Engineer: The target is holo-[acyl-carrier-protein] synthase: MKLVHGIDLVEIASTERLLNEPKDHHLKRCFTPAEQLSAGTGFERAAKLSGRFAAKEAVMKALGTGFGNGIGFLDIEVTTLQSGQPQITLFREAEKLANSYGISSWIVSTSHEAGFAVASVIGLGHDHRDDV

The starting binder is a nanobody: DVQLVESGGGLVQAGGSLRLSCAASGFPVLFDFMFWGRQAPGKGREWVSGISALSGSTFYASSVKGRFTISRDNAKNTLYLQMNNLKPEDTALYYCARGWRGPGSTFYWGQGTQVTVSS

Co-folded model of the target and the binder:
């Protein structure tokens, strides 16, 4: 079994500044339409988006790559299941990189307190080389 | 108008240190992925270090990890690269850049500042 871990912290006030931008160029660069929609429009929107951004960063840390080599914010999507649990989906170059490490599933937890949002992610791979 | 102005380059002996600065104007550095790249004569551009939008997470190429430190000052809208234990192979034109993708897909960069490391 393969296991990778990443963690990241985002100041919610920074996300609030992004949301107050007259043009939403940076919002669209950082978050998918699904992420924007599911964060809602209420007082918790900035905190939810901060948690999702932290989760994207945590995935990058877990894969040891950052945003270089063609991986961007939109290649990692963080959505909410009906239960309220966050879920990670990888696309394009992020998906290819995770597959190259044998990572096939992700566990994510987010929280916010004291003006910060935190995300912790665990990437899990199945060792299918059980030939003994 | 978007401007990126690098400074702090120069001639330094191997093992020495330099601190590069990139003064940005026309956009807040907080909202973009900012990075340092370098180009040695006759070679392609090499990604060196990046700092993420919002979170400020830092990333490094393996060739500089542990020796270089990227940082930013959002109030001064300025990006920094502290370079320690410099080696002759670090000799290059260093430029800061603005983008949301890796070094090969950036849209904006400065003129660069020359770093020359003598043996």
């Amino acid at each position: 079994m393969k296991l990778v871990h990443g963690i990241d912290l985002v100041e919610i006030a920074s996300t609030e500044r992004l949301l107050n931008e007259p043009k939403d160029h940076h919002l669209k660069r950082c978050f998918t339409p699904a992420e924007q929609l599911s964060a809602g429009t209420g007082f918790e929107r900035a905190a939810k988006l901060s948690g999702r951004f932290a989760a994207k960063e945590a995935v990058m840390k877990a894969l040891g790559t950052g945003f270089g080599n063609g991986i961007g914010f939109l290649d990692i999507e963080v959505t909410t299941l009906q239960s309220g649990q966050p879920q990670i989906t990888l696309f394009r170059e992020a998906e290819k990189l995770a597959n190259s490490y044998g990572i096939s599933s992700w566990i994510v937890s987010t929280s916010h307190e004291a003006g910060f949002a935190v995300a912790s992610v665990i990437g899990l791979g199945h060792d299918h080389r059980d030939d003994v | 108008d978007v401007q990126l102005v690098e400074s702090g380059g120069g001639l330094v002996q191997a093992g020495g240190s330099l601190r590069l600065s990139c003064a940005a104007s026309g956009f807040p550095v907080l909202f973009d992925f900012m990075f340092w790249g370098r180009q040695a004569p006759g070679k392609g551009r090499e990604w060196v270090s990046g700092i993420s939008a919002l979170s400020g997470s830092t990333f490094y190429a393996s060739s500089v990890k542990g020796r270089f430190t990227i940082s930013r000052d959002n109030a001064k809208n300025t990006l920094y690269l502290q370079m320690n234990n410099l080696k002759p192979e670090d000799t290059a034109l260093y430029y800061c850049a603005r983008g949301w993708r890796g070094p090969g897909s950036t849209f904006y960069w400065g003129q660069g500042t020359q770093v020359t490391v003598s043996s």

Where is the site?

Analyst: It spans target helices bearing Arg17, Phe53, Glu57, Lys61 and Phe73, a strand bearing Asp8, and a loop around Phe67. Numbering is sequential along each chain, without an antibody scheme. All structures and binding effects here are computed and would need confirming by experiment.

Engineer: The starting binder has no reliable pose, so its Ala53 contacts in CDR2 are unknown. How does p.Ala53Leu stack up?

Analyst: Ahead on predicted binding, so it becomes the reference for further substitutions. Leu53 rests against target Phe53 and Phe73, probably filling space alanine cannot reach.

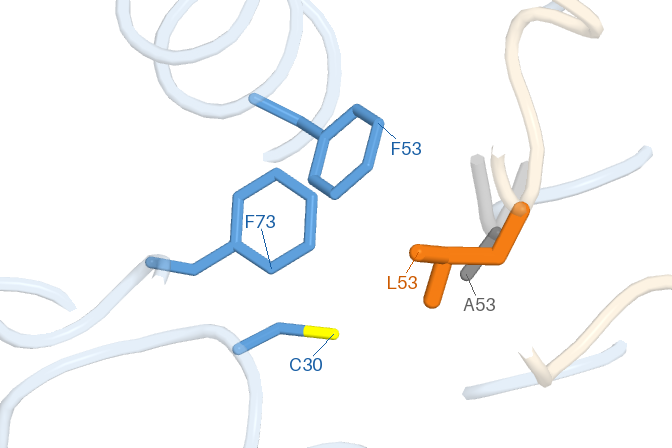
Binder p.Ala53Leu, with the old side chain gray, the new one orange, and target Cys30, Phe53 and Phe73 blue. Dashes in these pictures mark polar contacts in a single prediction; the text counts only contacts that most of the models share.

Engineer: Does p.Leu53Phe, replacing the leucine against those two rings, strengthen or weaken binding?

Analyst: It is predicted to weaken it. No dependable pose emerges; perhaps phenylalanine is too bulky here.

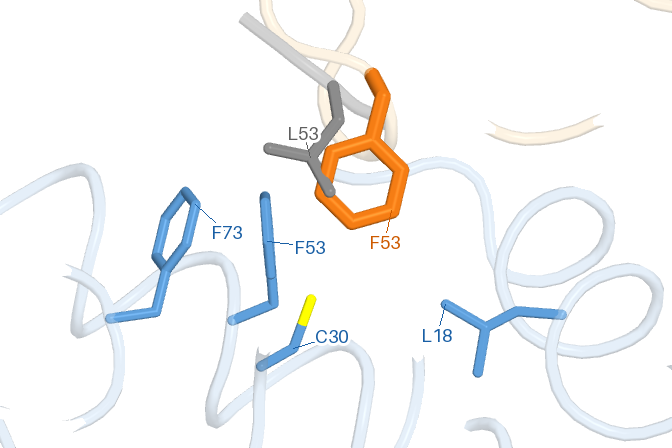
Binder p.Leu53Phe with target Leu18, Cys30, Phe53 and Phe73.

Engineer: Binder Ser57 in CDR2 hydrogen-bonds to target Asp8 and Lys61. Judge p.Ser57Ile: does binding drop?

Analyst: Yes, predicted binding drops. Ile57 trades those bonds for packing against target Glu57 and Lys61, and binder Arg101 loses its salt bridge, though other contacts form. Branching so near the backbone may fit poorly.

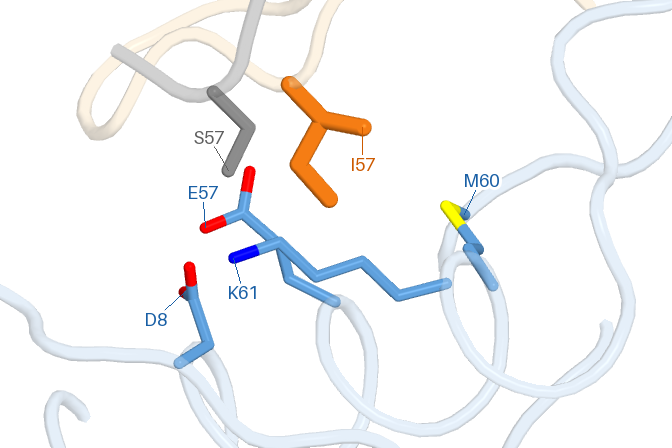
Binder p.Ser57Ile with target Asp8, Glu57, Met60 and Lys61.

Engineer: Gly99 in CDR3 has no consistent target contact. Is p.Gly99His a gain or a loss?

Analyst: A predicted loss. The mutant cannot be placed reliably; the loop may need glycine's small size or flexibility.

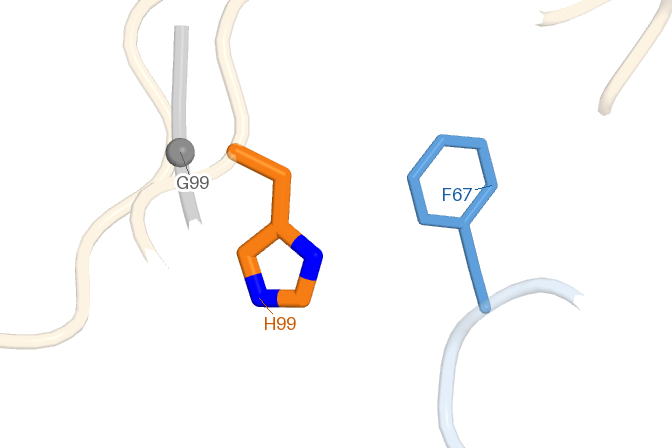
Binder p.Gly99His with target Phe67.

Engineer: Phe107 in CDR3 also lacks a consistent contact. How does p.Phe107Tyr compare with the reference?

Analyst: Roughly level in the predictions, so it is not kept. Binder Ser55 gains a hydrogen bond to target Asp8, but tyrosine's added hydroxyl finds no lasting target partner.

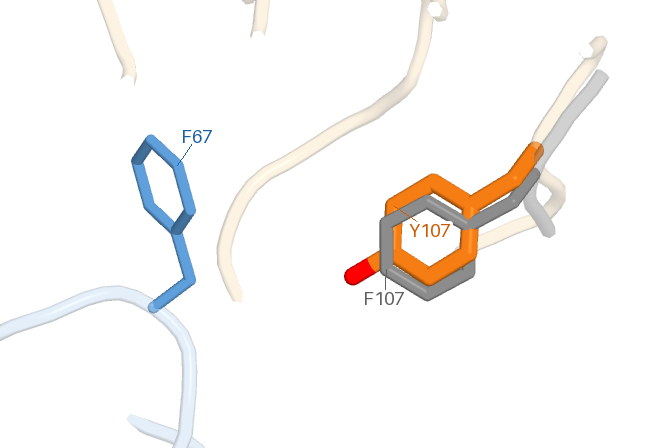
Binder p.Phe107Tyr with target Phe67.

Engineer: Arg101 in CDR3 forms a salt bridge with target Glu57 and lies against Met60 and Phe73. Does p.Arg101Leu strengthen or weaken binding?

Analyst: It is expected to weaken it. Leu101 touches target Phe67 instead, and binder Ser57 loses its bond to target Lys61. New hydrogen bonds elsewhere apparently cannot replace arginine's charge and reach.

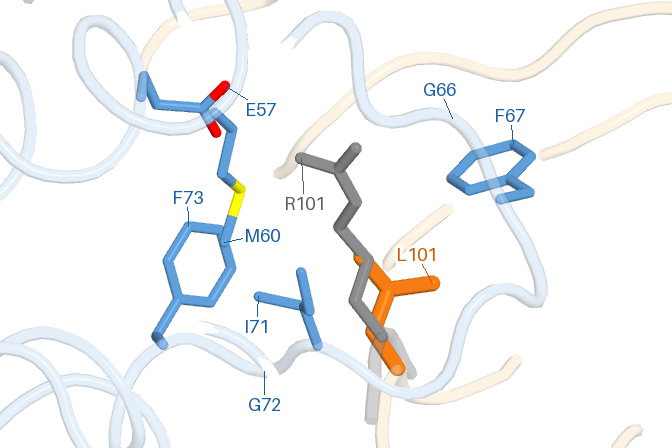
Binder p.Arg101Leu with target Glu57, Met60, Phe67 and Phe73.

Engineer: Ser55 in CDR2 grazes target Asp8, Leu9, Val10, Phe53 and Glu57. Does binding drop with p.Ser55Leu?

Analyst: Yes, computed binding falls sharply. There is no trustworthy pose, but leucine plausibly overfills a tight, partly acidic spot.

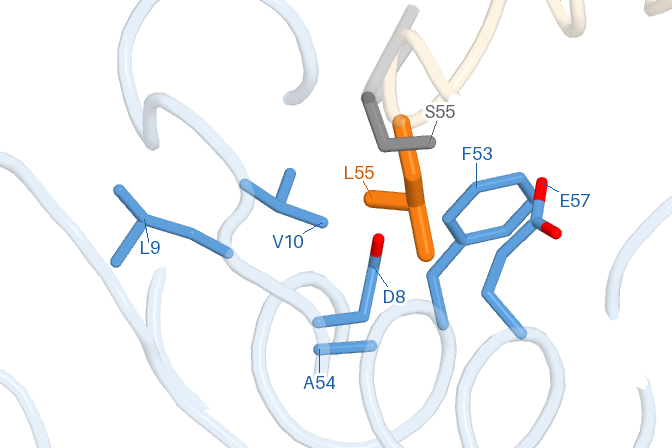
Binder p.Ser55Leu laid onto the earlier design's pose, with target Asp8, Leu9, Val10, Phe53 and Glu57.

Engineer: Back to binder Ser57, bonded to target Asp8 and Lys61. Is p.Ser57Leu a gain or a loss?

Analyst: Seemingly neither; the prediction is a wash, and serine stays. Like isoleucine, leucine meets target Glu57 and Lys61 and costs binder Arg101 its salt bridge. That loss alone therefore cannot explain isoleucine's result; side-chain shape may matter.

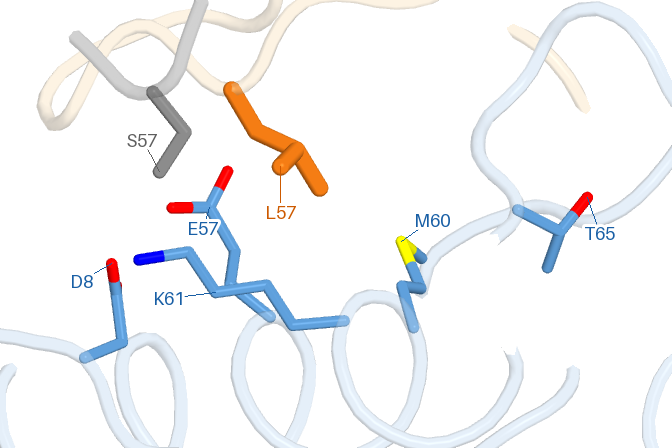
Binder p.Ser57Leu with target Asp8, Glu57 and Lys61.

Engineer: Pro28 in CDR1 makes no lasting target contact. Where does p.Pro28Glu stand against the reference?

Analyst: Ahead on modelled binding, and it becomes the reference. Glu28 forms a salt bridge with target Arg17, the likely source of the gain. Binder Phe31 also gains a backbone hydrogen bond to target His26, and binder Ser55 bonds to target Asp8.

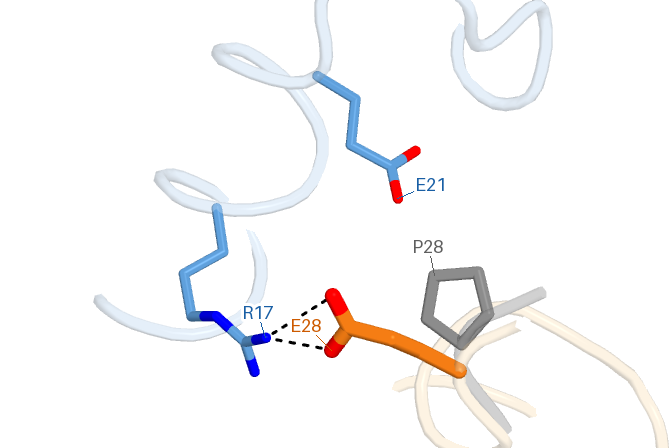
Binder p.Pro28Glu with target Arg17 and Glu21.

Engineer: Binder Leu53 sits against target Phe53 and Phe73. Does p.Leu53Asn strengthen or weaken binding?

Analyst: Neither; predicted binding stays about the same, and leucine remains. Asn53 keeps only the Phe73 contact. It is polar but similar in size to leucine, suggesting that size matters more than hydrophobicity here.

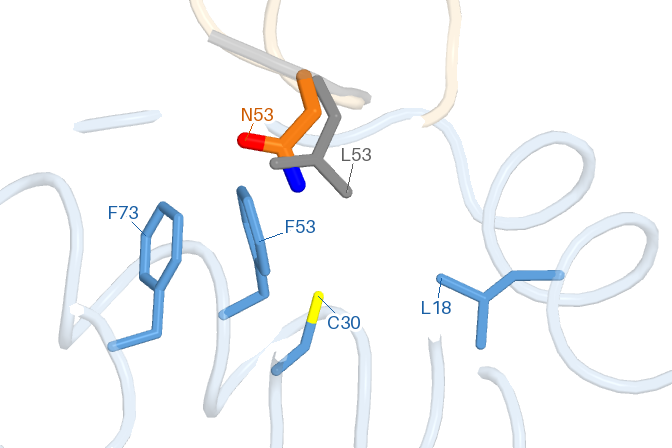
Binder p.Leu53Asn with target Leu18, Cys30, Phe53 and Phe73.

Engineer: Binder Arg101 now touches target Met60 and Ile71 while pairing with Glu57. Judge p.Arg101Phe: does binding drop?

Analyst: Yes, it is predicted to drop. Phe101 meets target Gly68 instead, and binder Phe35 and Trp47 lose target Phe67. As with leucine, a hydrophobic side chain seems a poor replacement for a long, positive one.

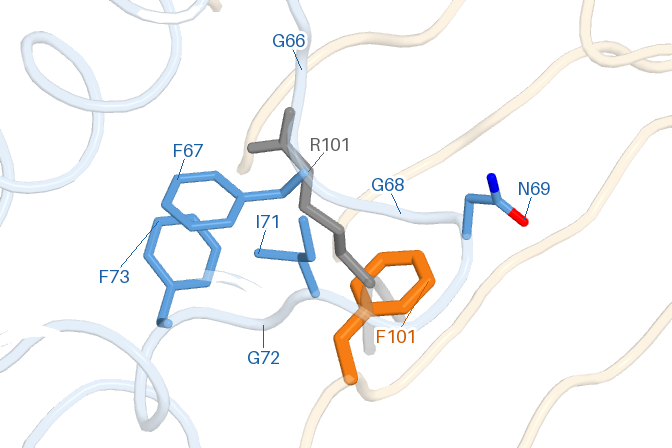
Binder p.Arg101Phe with target Phe67, Gly68, Ile71 and Phe73.

Engineer: Leu54 in CDR2 nestles against target Ser14, Leu18 and Phe53. Is p.Leu54Gln a gain or a loss?

Analyst: A large predicted loss. Gln54 keeps target Ser14 and Phe53 and hydrogen-bonds to Thr15, but loses Leu18, while contacts shift elsewhere. The polar amide probably cannot replace leucine's hydrophobic packing.

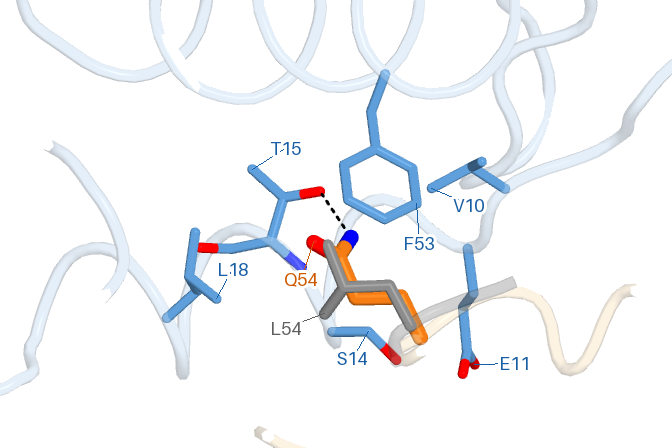
Binder p.Leu54Gln with target Ser14, Thr15, Leu18 and Phe53.

Engineer: Phe33 in CDR1 leans on target Phe67. How does p.Phe33Glu stack up?

Analyst: Far ahead on predicted binding, so this mutant becomes the reference. Glu33 lies against target Phe73, and binder Phe59 picks up target Gly66. Yet Glu33 also approaches target Glu57, a like charge, so the contacts do not explain so large a gain.

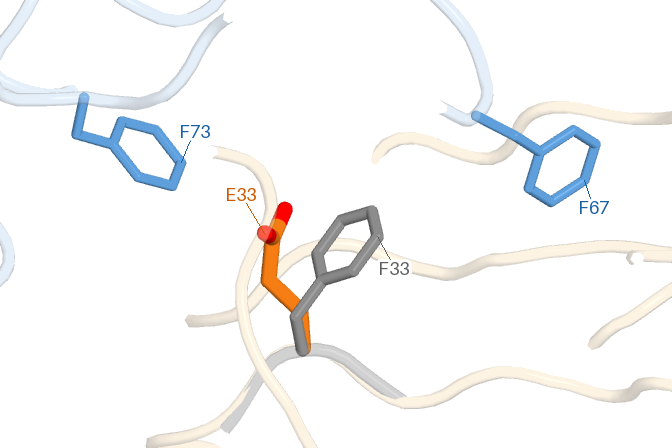
Binder p.Phe33Glu with target Phe67 and Phe73.

Engineer: Gly102 in CDR3 brushes target Gly70, Ile71 and Gly72. Does p.Gly102Arg strengthen or weaken binding?

Analyst: It is predicted to weaken it. Arg102 finds no stable partner, binder Trp100 loses target Cys30, and binder Glu33 shifts from target Phe73 to Phe67. Arginine's length or charge may be awkward near target Arg29.

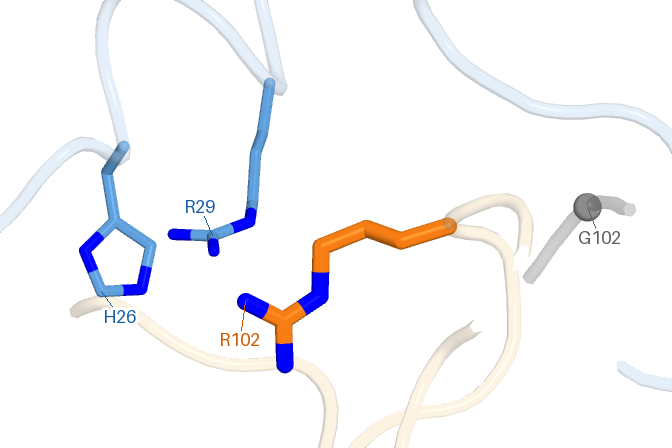
Binder p.Gly102Arg, with the old binder laid onto the new pose, and target His26 and Arg29.

Engineer: At that same lightly touching glycine, does binding drop with p.Gly102Gln?

Analyst: No, computed binding holds steady, and glycine stays. Gln102 only skims target Arg29, Ile71 and Gly72, so this neutral side chain seems tolerated without adding much.

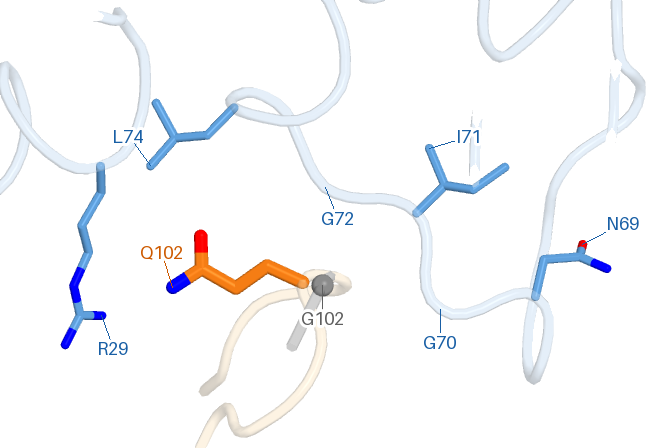
Binder p.Gly102Gln with target Arg29, Gly70, Ile71 and Gly72.

Engineer: Which design ranks best overall?

Analyst: The one combining p.Pro28Glu, p.Phe33Glu and p.Ala53Leu, which has a confidently modelled interface and is predicted to bind far better than the start: DVQLVESGGGLVQAGGSLRLSCAASGFEVLFDEMFWGRQAPGKGREWVSGISLLSGSTFYASSVKGRFTISRDNAKNTLYLQMNNLKPEDTALYYCARGWRGPGSTFYWGQGTQVTVSS

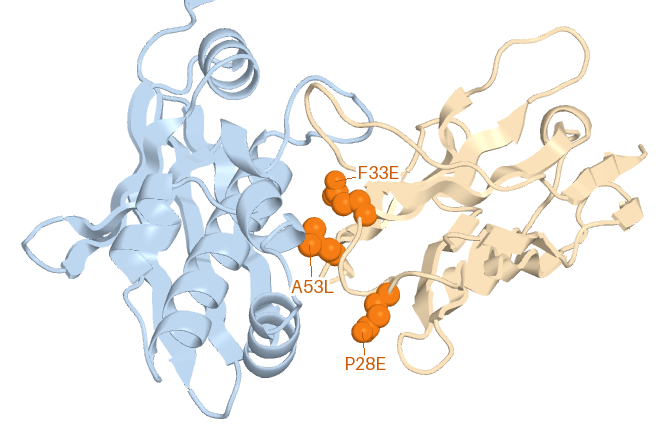
The final complex, with the target pale blue, the binder pale orange and side chains that differ from the start as orange spheres.

Engineer: What does this target want from a binder?

Analyst: The predictions favor a medium-sized side chain at binder position 53, against target Phe53 and Phe73, and hydrophobic leucine at 54, reaching target Leu18. Binder aromatics add packing, though no substitution tests them: Phe31 and Trp100 meet target His26, while Phe35, Trp47 and Phe59 meet target Phe67.

For polar contacts, they favor binder Glu28 pairing with target Arg17, binder Arg101 pairing with target Glu57, and small Ser55 bonding to target Asp8. Binder position 57 accepts serine or leucine, and position 33 strongly prefers glutamate to phenylalanine, for unclear reasons.

On the binder, they disfavor extra bulk at 55 and 99, alanine or phenylalanine at 53, glutamine at 54, isoleucine at 57, hydrophobic replacements at 101 and arginine at 102.